The target is holo-[acyl-carrier-protein] synthase from Aliarcobacter butzleri.

Target sequence: MIGIDITSTDRIKKMYEKFGDKFYEKFLNPDEIELIKKPETAAGFWAAKEAASKAIGTGIGGSCSFHDIKIKKDALGAPKIKYKKEIRKKFGIKKSHLTITHDAGFAIAVVVNVLKKK

Starting nanobody sequence: QVQLVESGGALVQPGGSLRLSCAASGFPFSDQSMRWYRQAPGKEREWVAGITSSDGTTSYEDSVEGRFTISRDDARNTVYLQMNSLKPEDTAVYYCTKRKDGRRLEDLELYWGQGTQVTVSS

Predicted structure:
């Protein structure tokens, strides 16, 4: 399972200027908000969660919300992504890999899910 | 003007409990996510817990999860930190914080209270 998404940093900036912290709360958990030091990071996390939802074929919505997808950093500082337990069980997900890149005012994220073997 | 006033810090024995309070004023409290940070002697400030304004979603630093509970009372403009099963490692000055004005993404600074000292010692 693979998903990709691209997000404009300027769009994220404009939404934050309009709504402040309430905008971040729509797609981030409190521990994730603490990782946001720059607007580029917020755009990356948006793209990562969109990519994760595409990787399972649902998109963001009733079947998989932004809050059902969690981002943390590993010991090396690399971002990691994980679905909530119910989603991992439903789609047979063993583990997930995430990479995020930024260039030219955009964030691009790729999510790859490794499936459980039968 | 924004004011954040922490209280409830004390000297307690290991295994003890404390409840910290933070009285907030000078901003629309119900619209703001609130946070607790702490700073141990000789260490950098570290995030402890956060609570959203939208639906009260909470998150915790791994070492305190299951022992600490953050809560808010929007009617009283107050955020709390219930600390149970306290350990010597929890000794620190505890700060209530919020983000500064949310109009500009470049403003990532936090407003800080004066802090309240928690000491866990046998």
């Amino acid at each position: 399972m693979i998903g990709i998404d691209i997000t404009s940093t300027d769009r994220i900036k404009k939404m934050y200027e309009k709504f402040g912290d309430k905008f971040y709360e729509k797609f981030l958990n409190p521990d994730e908000i603490e990782l946001i030091k720059k607007p580029e990071t917020a755009a990356g996390f948006w793209a990562a969660k969109e990519a994760a939802s595409k990787a399972i074929g649902t998109g963001i919505g009733g079947s998989c919300s932004f809050h059902d997808i969690k981002i943390k950093k590993d010991a090396l500082g690399a971002p990691k992504i994980k679905y909530k337990k119910e989603i991992r069980k439903k789609f047979g997900i063993k583990k997930s890999h995430l990479t995020i890149t930024h260039d030219a005012g955009f964030a691009i994220a790729v999510v790859v899910n490794v499936l459980k073997k039968k | 003007q924004v004011q954040l006033v922490e209280s409830g810090g004390a000297l307690v024995q290991p295994g003890g409990s404390l409840r910290l309070s933070c009285a907030a004023s000078g901003f629309p409290f119900s619209d703001q996510s609130m946070r607790w940070y702490r700073q141990a002697p000789g260490k950098e400030r570290e995030w402890v817990a956060g609570i959203t304004s939208s639906d009260g979603t909470t998150s915790y630093e791994d070492s305190v999860e299951g022992r600490f509970t953050i809560s808010r009372d929007d009617a009283r403009n107050t955020v709390y930190l219930q600390m149970n099963s306290l350990k010597p490692e929890d000794t620190a000055v505890y700060y209530c914080t919020k983000r500064k004005d949310g109009r500009r993404l470049e403003d990532l600074e936090l407003y800080w209270g004066q802090g309240t000292q928690v000491t866990v010692s046998s």

All structures and binding outcomes here come from a predictive model, and none has been measured.

## R35A

What happens when R35A trims an arginine in the nanobody's CDR1 loop to alanine? The model cannot place the starting design reliably on the target, so R35 has no known partners. Computed binding goes down, and the start remains the running best. The mutant's placement is also uncertain, leaving the loss unexplained.

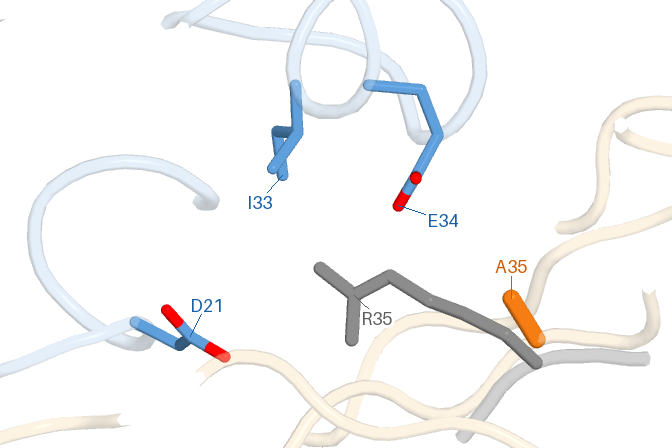
R35A near target D21, I33 and E34, with the old side chain in gray, the new one in orange and target residues in blue. The close-ups each come from a single predicted structure, whose polar contacts are dashed; only those that persist from model to model count as bonds in the text.

## T52H/S59W

How does CDR2 respond when T52H/S59W puts aromatic rings in place of two small hydroxyl side chains with unknown contacts? The pair ranks worse than the start. No dependable complex emerges, and neither mutation can be blamed alone.

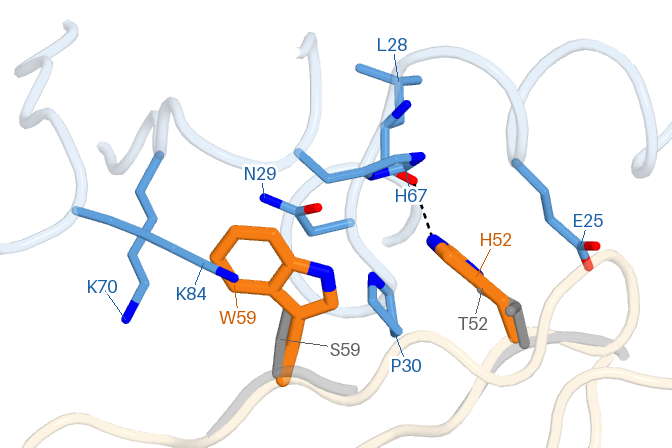
T52H/S59W near target E25, P30 and H67, with the old binder laid onto the new pose.

## T52Y/S59M

What about tyrosine and a flexible methionine at the same positions, T52Y/S59M? This is also a predicted loss. Both pairs add bulk, which may be unwelcome, but there is no trustworthy structure to confirm it.

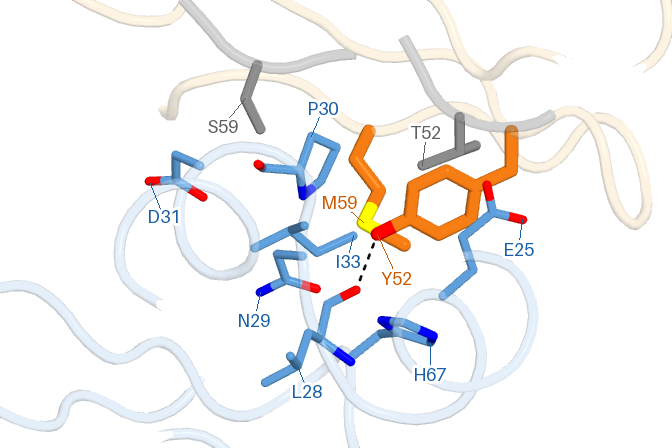
T52Y/S59M with target E25, P30 and D31.

## R103W/L105Y

Does CDR3 suit aromatic side chains? R103W/L105Y introduces two, replacing an arginine and a leucine whose partners are unresolved. By the model, the mutant is less likely to bind than the start. Its position on the target stays unclear, as does each mutation's share in the result.

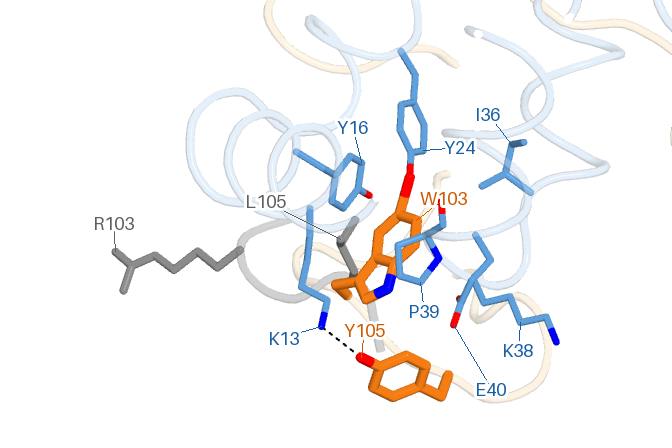
R103W/L105Y near target K13, Y16 and P39, with the old binder laid onto the new pose.

## S53I

What does a branched hydrophobic side chain do in CDR2? S53I puts one in place of a serine with no assigned contacts. It is predicted to diminish binding, and the complex is too uncertain to show why.

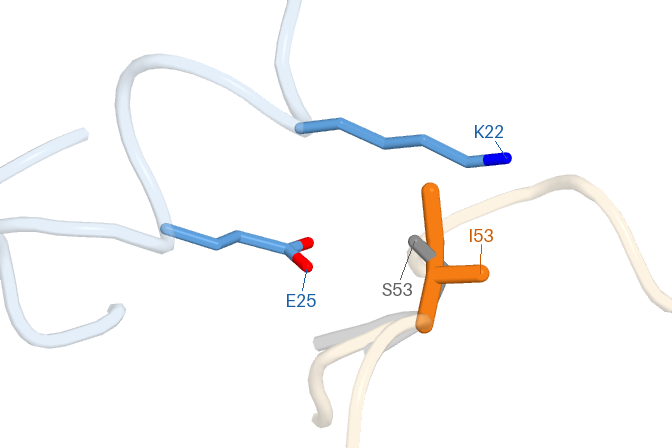
S53I beside target K22 and E25.

## S53R

How does a long, positive side chain fare in place of that serine? S53R ranks worse than the start, again without a settled placement. Two very different replacements losing suggests that serine's small size or hydroxyl matters.

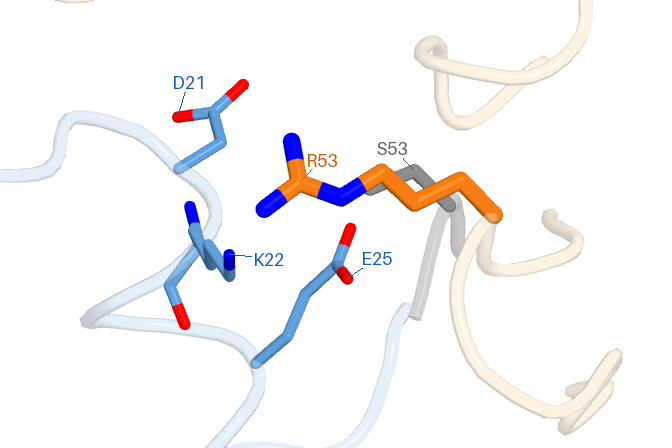
S53R beside target D21, K22 and E25.

## R103T

What if the CDR3 arginine becomes short and neutral, as in R103T? Computed binding goes down, with no reliable contacts before or after to explain it. The starting design is still the running best.

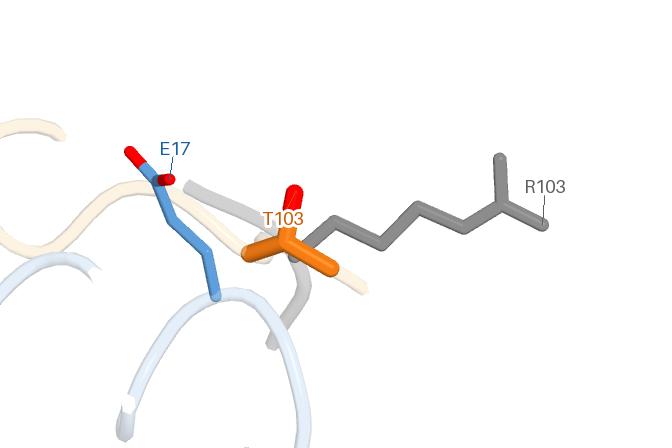
R103T with target E17.

## S33A/L105E

What comes of S33A/L105E, which removes a hydroxyl in CDR1 and adds a negative charge in CDR3? Neither old residue has known partners. The mutant ranks better and becomes the running best.

The model now settles on a complex. Binder E105 forms a salt bridge with target K13 and rests against P39, though it also lies near the target's negative E17. Binder A33 only grazes target D21 and E25. The salt bridge may help, but the mutations arrive together, so neither can take the credit.

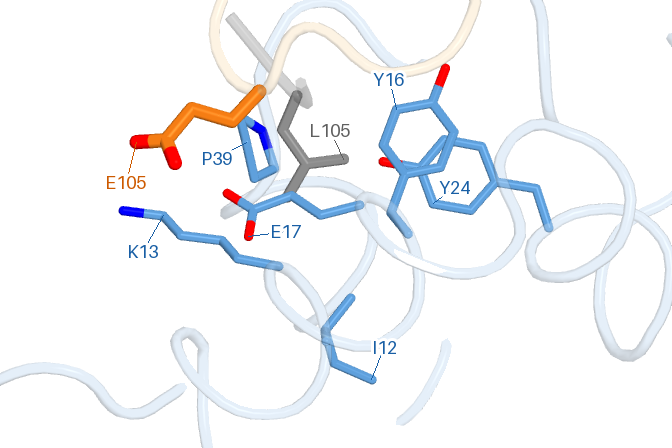
L105E among target K13, Y16, E17 and P39.

## T52Y

How does T52Y fare as a single change to the running best? Binder T52 sits against target E25 and P30. The predicted loss is large, and the nanobody no longer has a clear placement. Every mutant with a ring at 52 has ranked worse, which suggests that space here is tight.

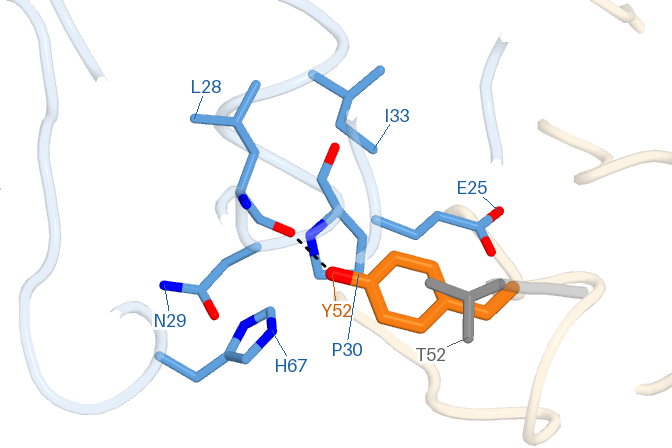
T52Y near target E25, P30 and I33.

## L108N

What happens when L108N swaps a CDR3 leucine for a polar residue of similar size? L108 leans on target Y16. The mutant ranks worse, and its docking becomes uncertain. An amide is probably a poorer partner than leucine for that aromatic ring.

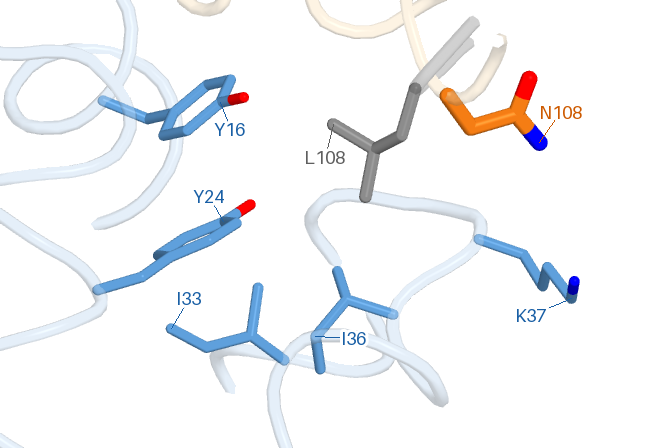
L108N near target Y16, Y24 and K37.

## E105W

Is charge or a broad ring more useful at binder position 105? E105W replaces the glutamate that pairs with target K13, touches P39 and lies near E17. Computed binding goes up sharply, making this the running best.

W105 spreads across target T9, K13, Y16, P39 and E40, and hydrogen bonds to Y24 and the backbone of P39. Binder E106 takes over the salt bridge to K13, along with the closeness to E17, while binder L108 moves from target Y16 to K37. The likely advantage is broader packing with the charge pair preserved. Tyrosine at 105 was part of a losing mutant, but R103W came with it, so that says little about rings here.

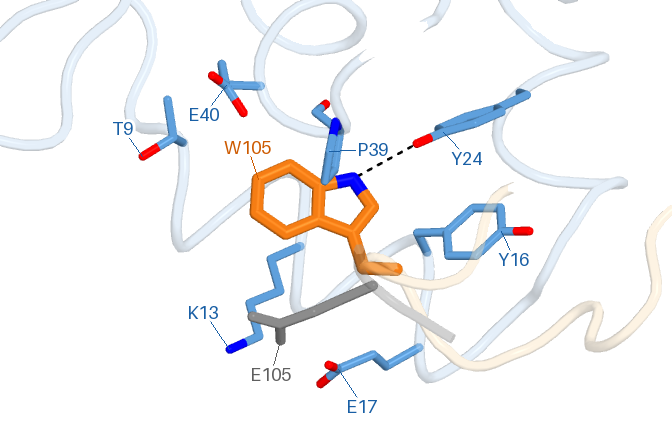
E105W among target K13, Y16, Y24 and P39.

## R35Y/R104F

What if two arginines, in CDR1 and CDR3, turn aromatic through R35Y/R104F? Binder R35 lies against target E34 and forms a salt bridge with it, while R104 just brushes target Y16. The mutant ranks far worse, and the model cannot place it with confidence. Losing the salt bridge is a plausible cause, though R104F may contribute.

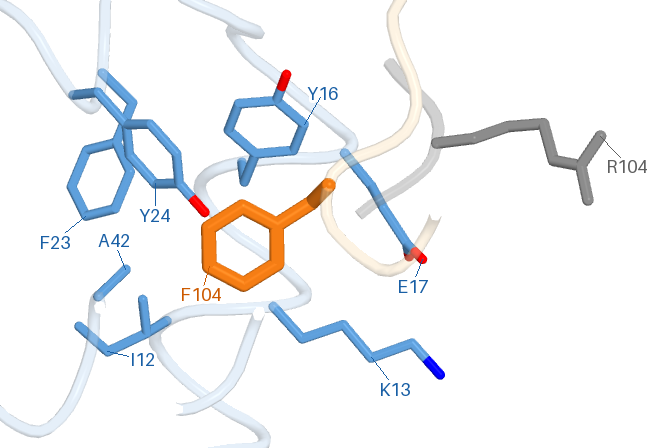
R104F near target K13, Y16 and Y24, with the mutant laid onto the earlier design's pose.

## S53K

How does lysine compare with serine beside a target glutamate? S53K replaces a residue that hydrogen bonds to target E25 through both backbone and side chain. By the model, this mutant is far less likely to bind, and no dependable complex remains. As with isoleucine and arginine, the larger side chain probably cannot reproduce serine's close hydrogen bonding, even with a complementary charge.

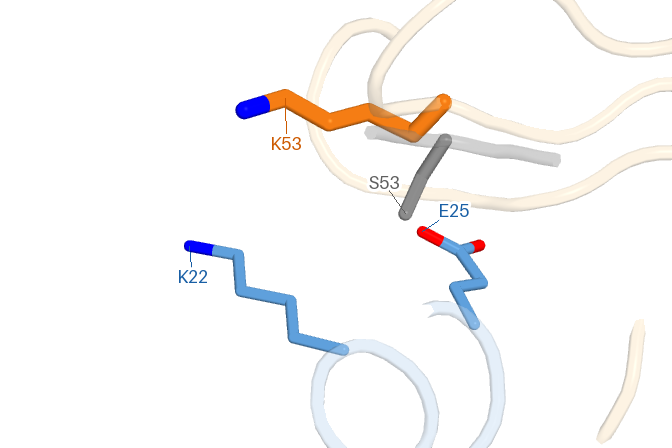
S53K beside target K22 and E25.

## S54D

What does a negative charge do one position along? S54D replaces another CDR2 serine whose backbone and hydroxyl both bond to target E25. Computed binding drops steeply.

D54 gains a salt bridge with target K26 but sits close to the negative E25. In CDR3, W105 picks up target K38 while losing T9 and its hydrogen bonds to Y24 and the P39 backbone. Repulsion from E25 and the lost backbone bond to it may outweigh the new charge pair.

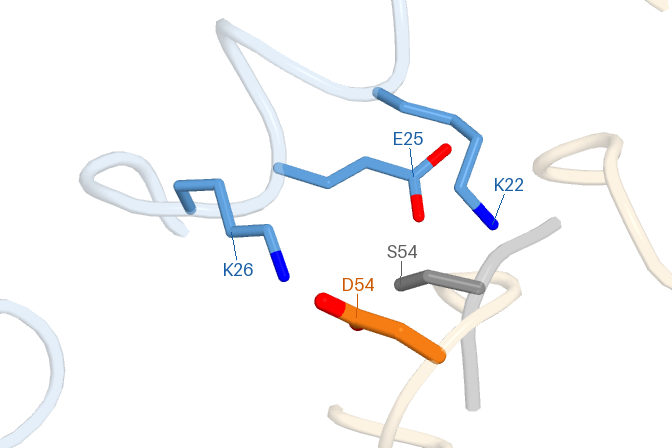
S54D among target K22, E25 and K26.

## S54I

What if that serine, bonded to target E25, becomes hydrophobic instead? S54I is predicted to boost binding greatly, and the mutant becomes the running best.

I54 keeps the backbone hydrogen bond to E25 and nestles against target K22, E25 and K26. Lysine and glutamate carry their charges on hydrocarbon stems, which probably give isoleucine a good surface to cover.

Elsewhere, binder D31 gains contact with target K22, and binder G102 and R103 hydrogen bond to the backbones of target D21 and E17, respectively. W105 gives up its packing with target T9 and K13 and its bond to Y24, so those contacts appear dispensable.

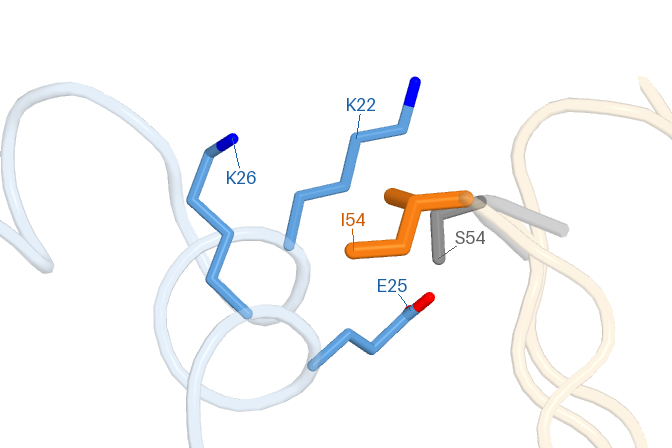
S54I among target K22, E25 and K26.

## I54L

Does the branching of this side chain matter? I54L substitutes an isomer for the isoleucine lying against target K22, E25 and K26. Computed binding is about the same, and the running best keeps I54. Leucine loses K22 but retains the backbone bond to E25 and the packing with E25 and K26, suggesting that hydrophobic bulk matters more than exact shape.

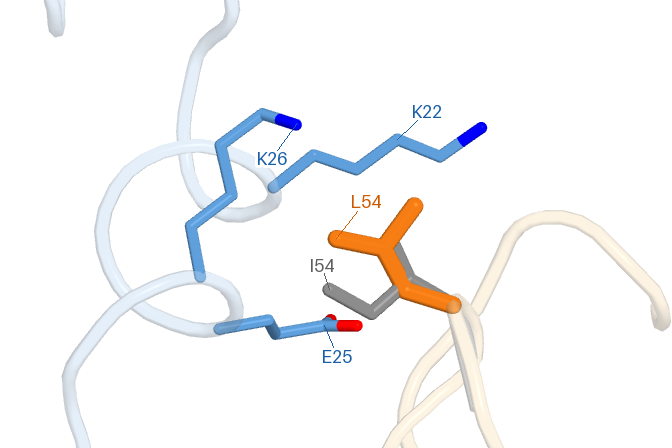
I54L among target K22, E25 and K26.

## What this target wants from a binder

The best design overall carries S33A/S54I/L105W relative to the start. It ranks far better, and its predicted interface is confident.

Final sequence: QVQLVESGGALVQPGGSLRLSCAASGFPFSDQAMRWYRQAPGKEREWVAGITSIDGTTSYEDSVEGRFTISRDDARNTVYLQMNSLKPEDTAVYYCTKRKDGRRWEDLELYWGQGTQVTVSS

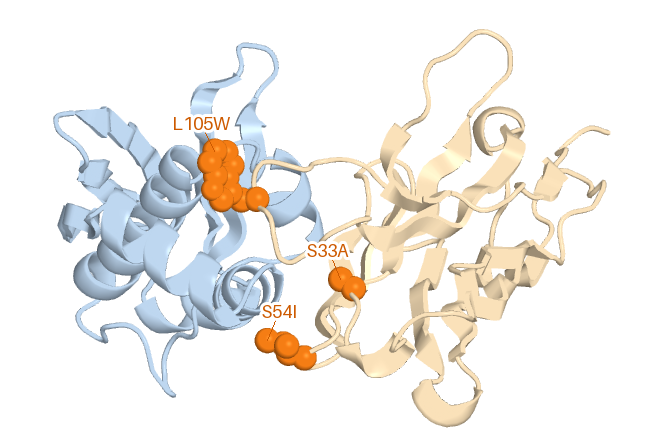
The final complex, with the target in pale blue, the binder in pale orange and side chains that differ from the start as orange spheres.

The predictions most clearly favor two hydrophobic anchors: tryptophan at binder position 105, against target Y16, K38 and P39, and isoleucine or leucine at 54, against target E25 and K26. Nearby, they favor keeping binder residues small, with T52 fitting against target E25 and P30 and S53 hydrogen bonding to E25. A33 is carried along, but its own effect is untested.

They also favor keeping binder R35 for its salt bridge to target E34, R103 for its hydrogen bonds to the backbone of target E17, K18 and F19, and L108 against target K37. Other modelled contacts are never probed alone. Binder D31, D62 and R99 form salt bridges with target K22, K72 and D21, respectively, while binder Y37, W47 and S59 together cover target P30, D31 and E34.

The model disfavors rings at 52, larger side chains at 53, a negative charge at 54, asparagine at 108, and the tested replacements of R35 and R103. Although this target surface is rich in charges, the largest predicted gains come from laying hydrophobic side chains against it while keeping the neighboring salt bridges and backbone hydrogen bonds to E25.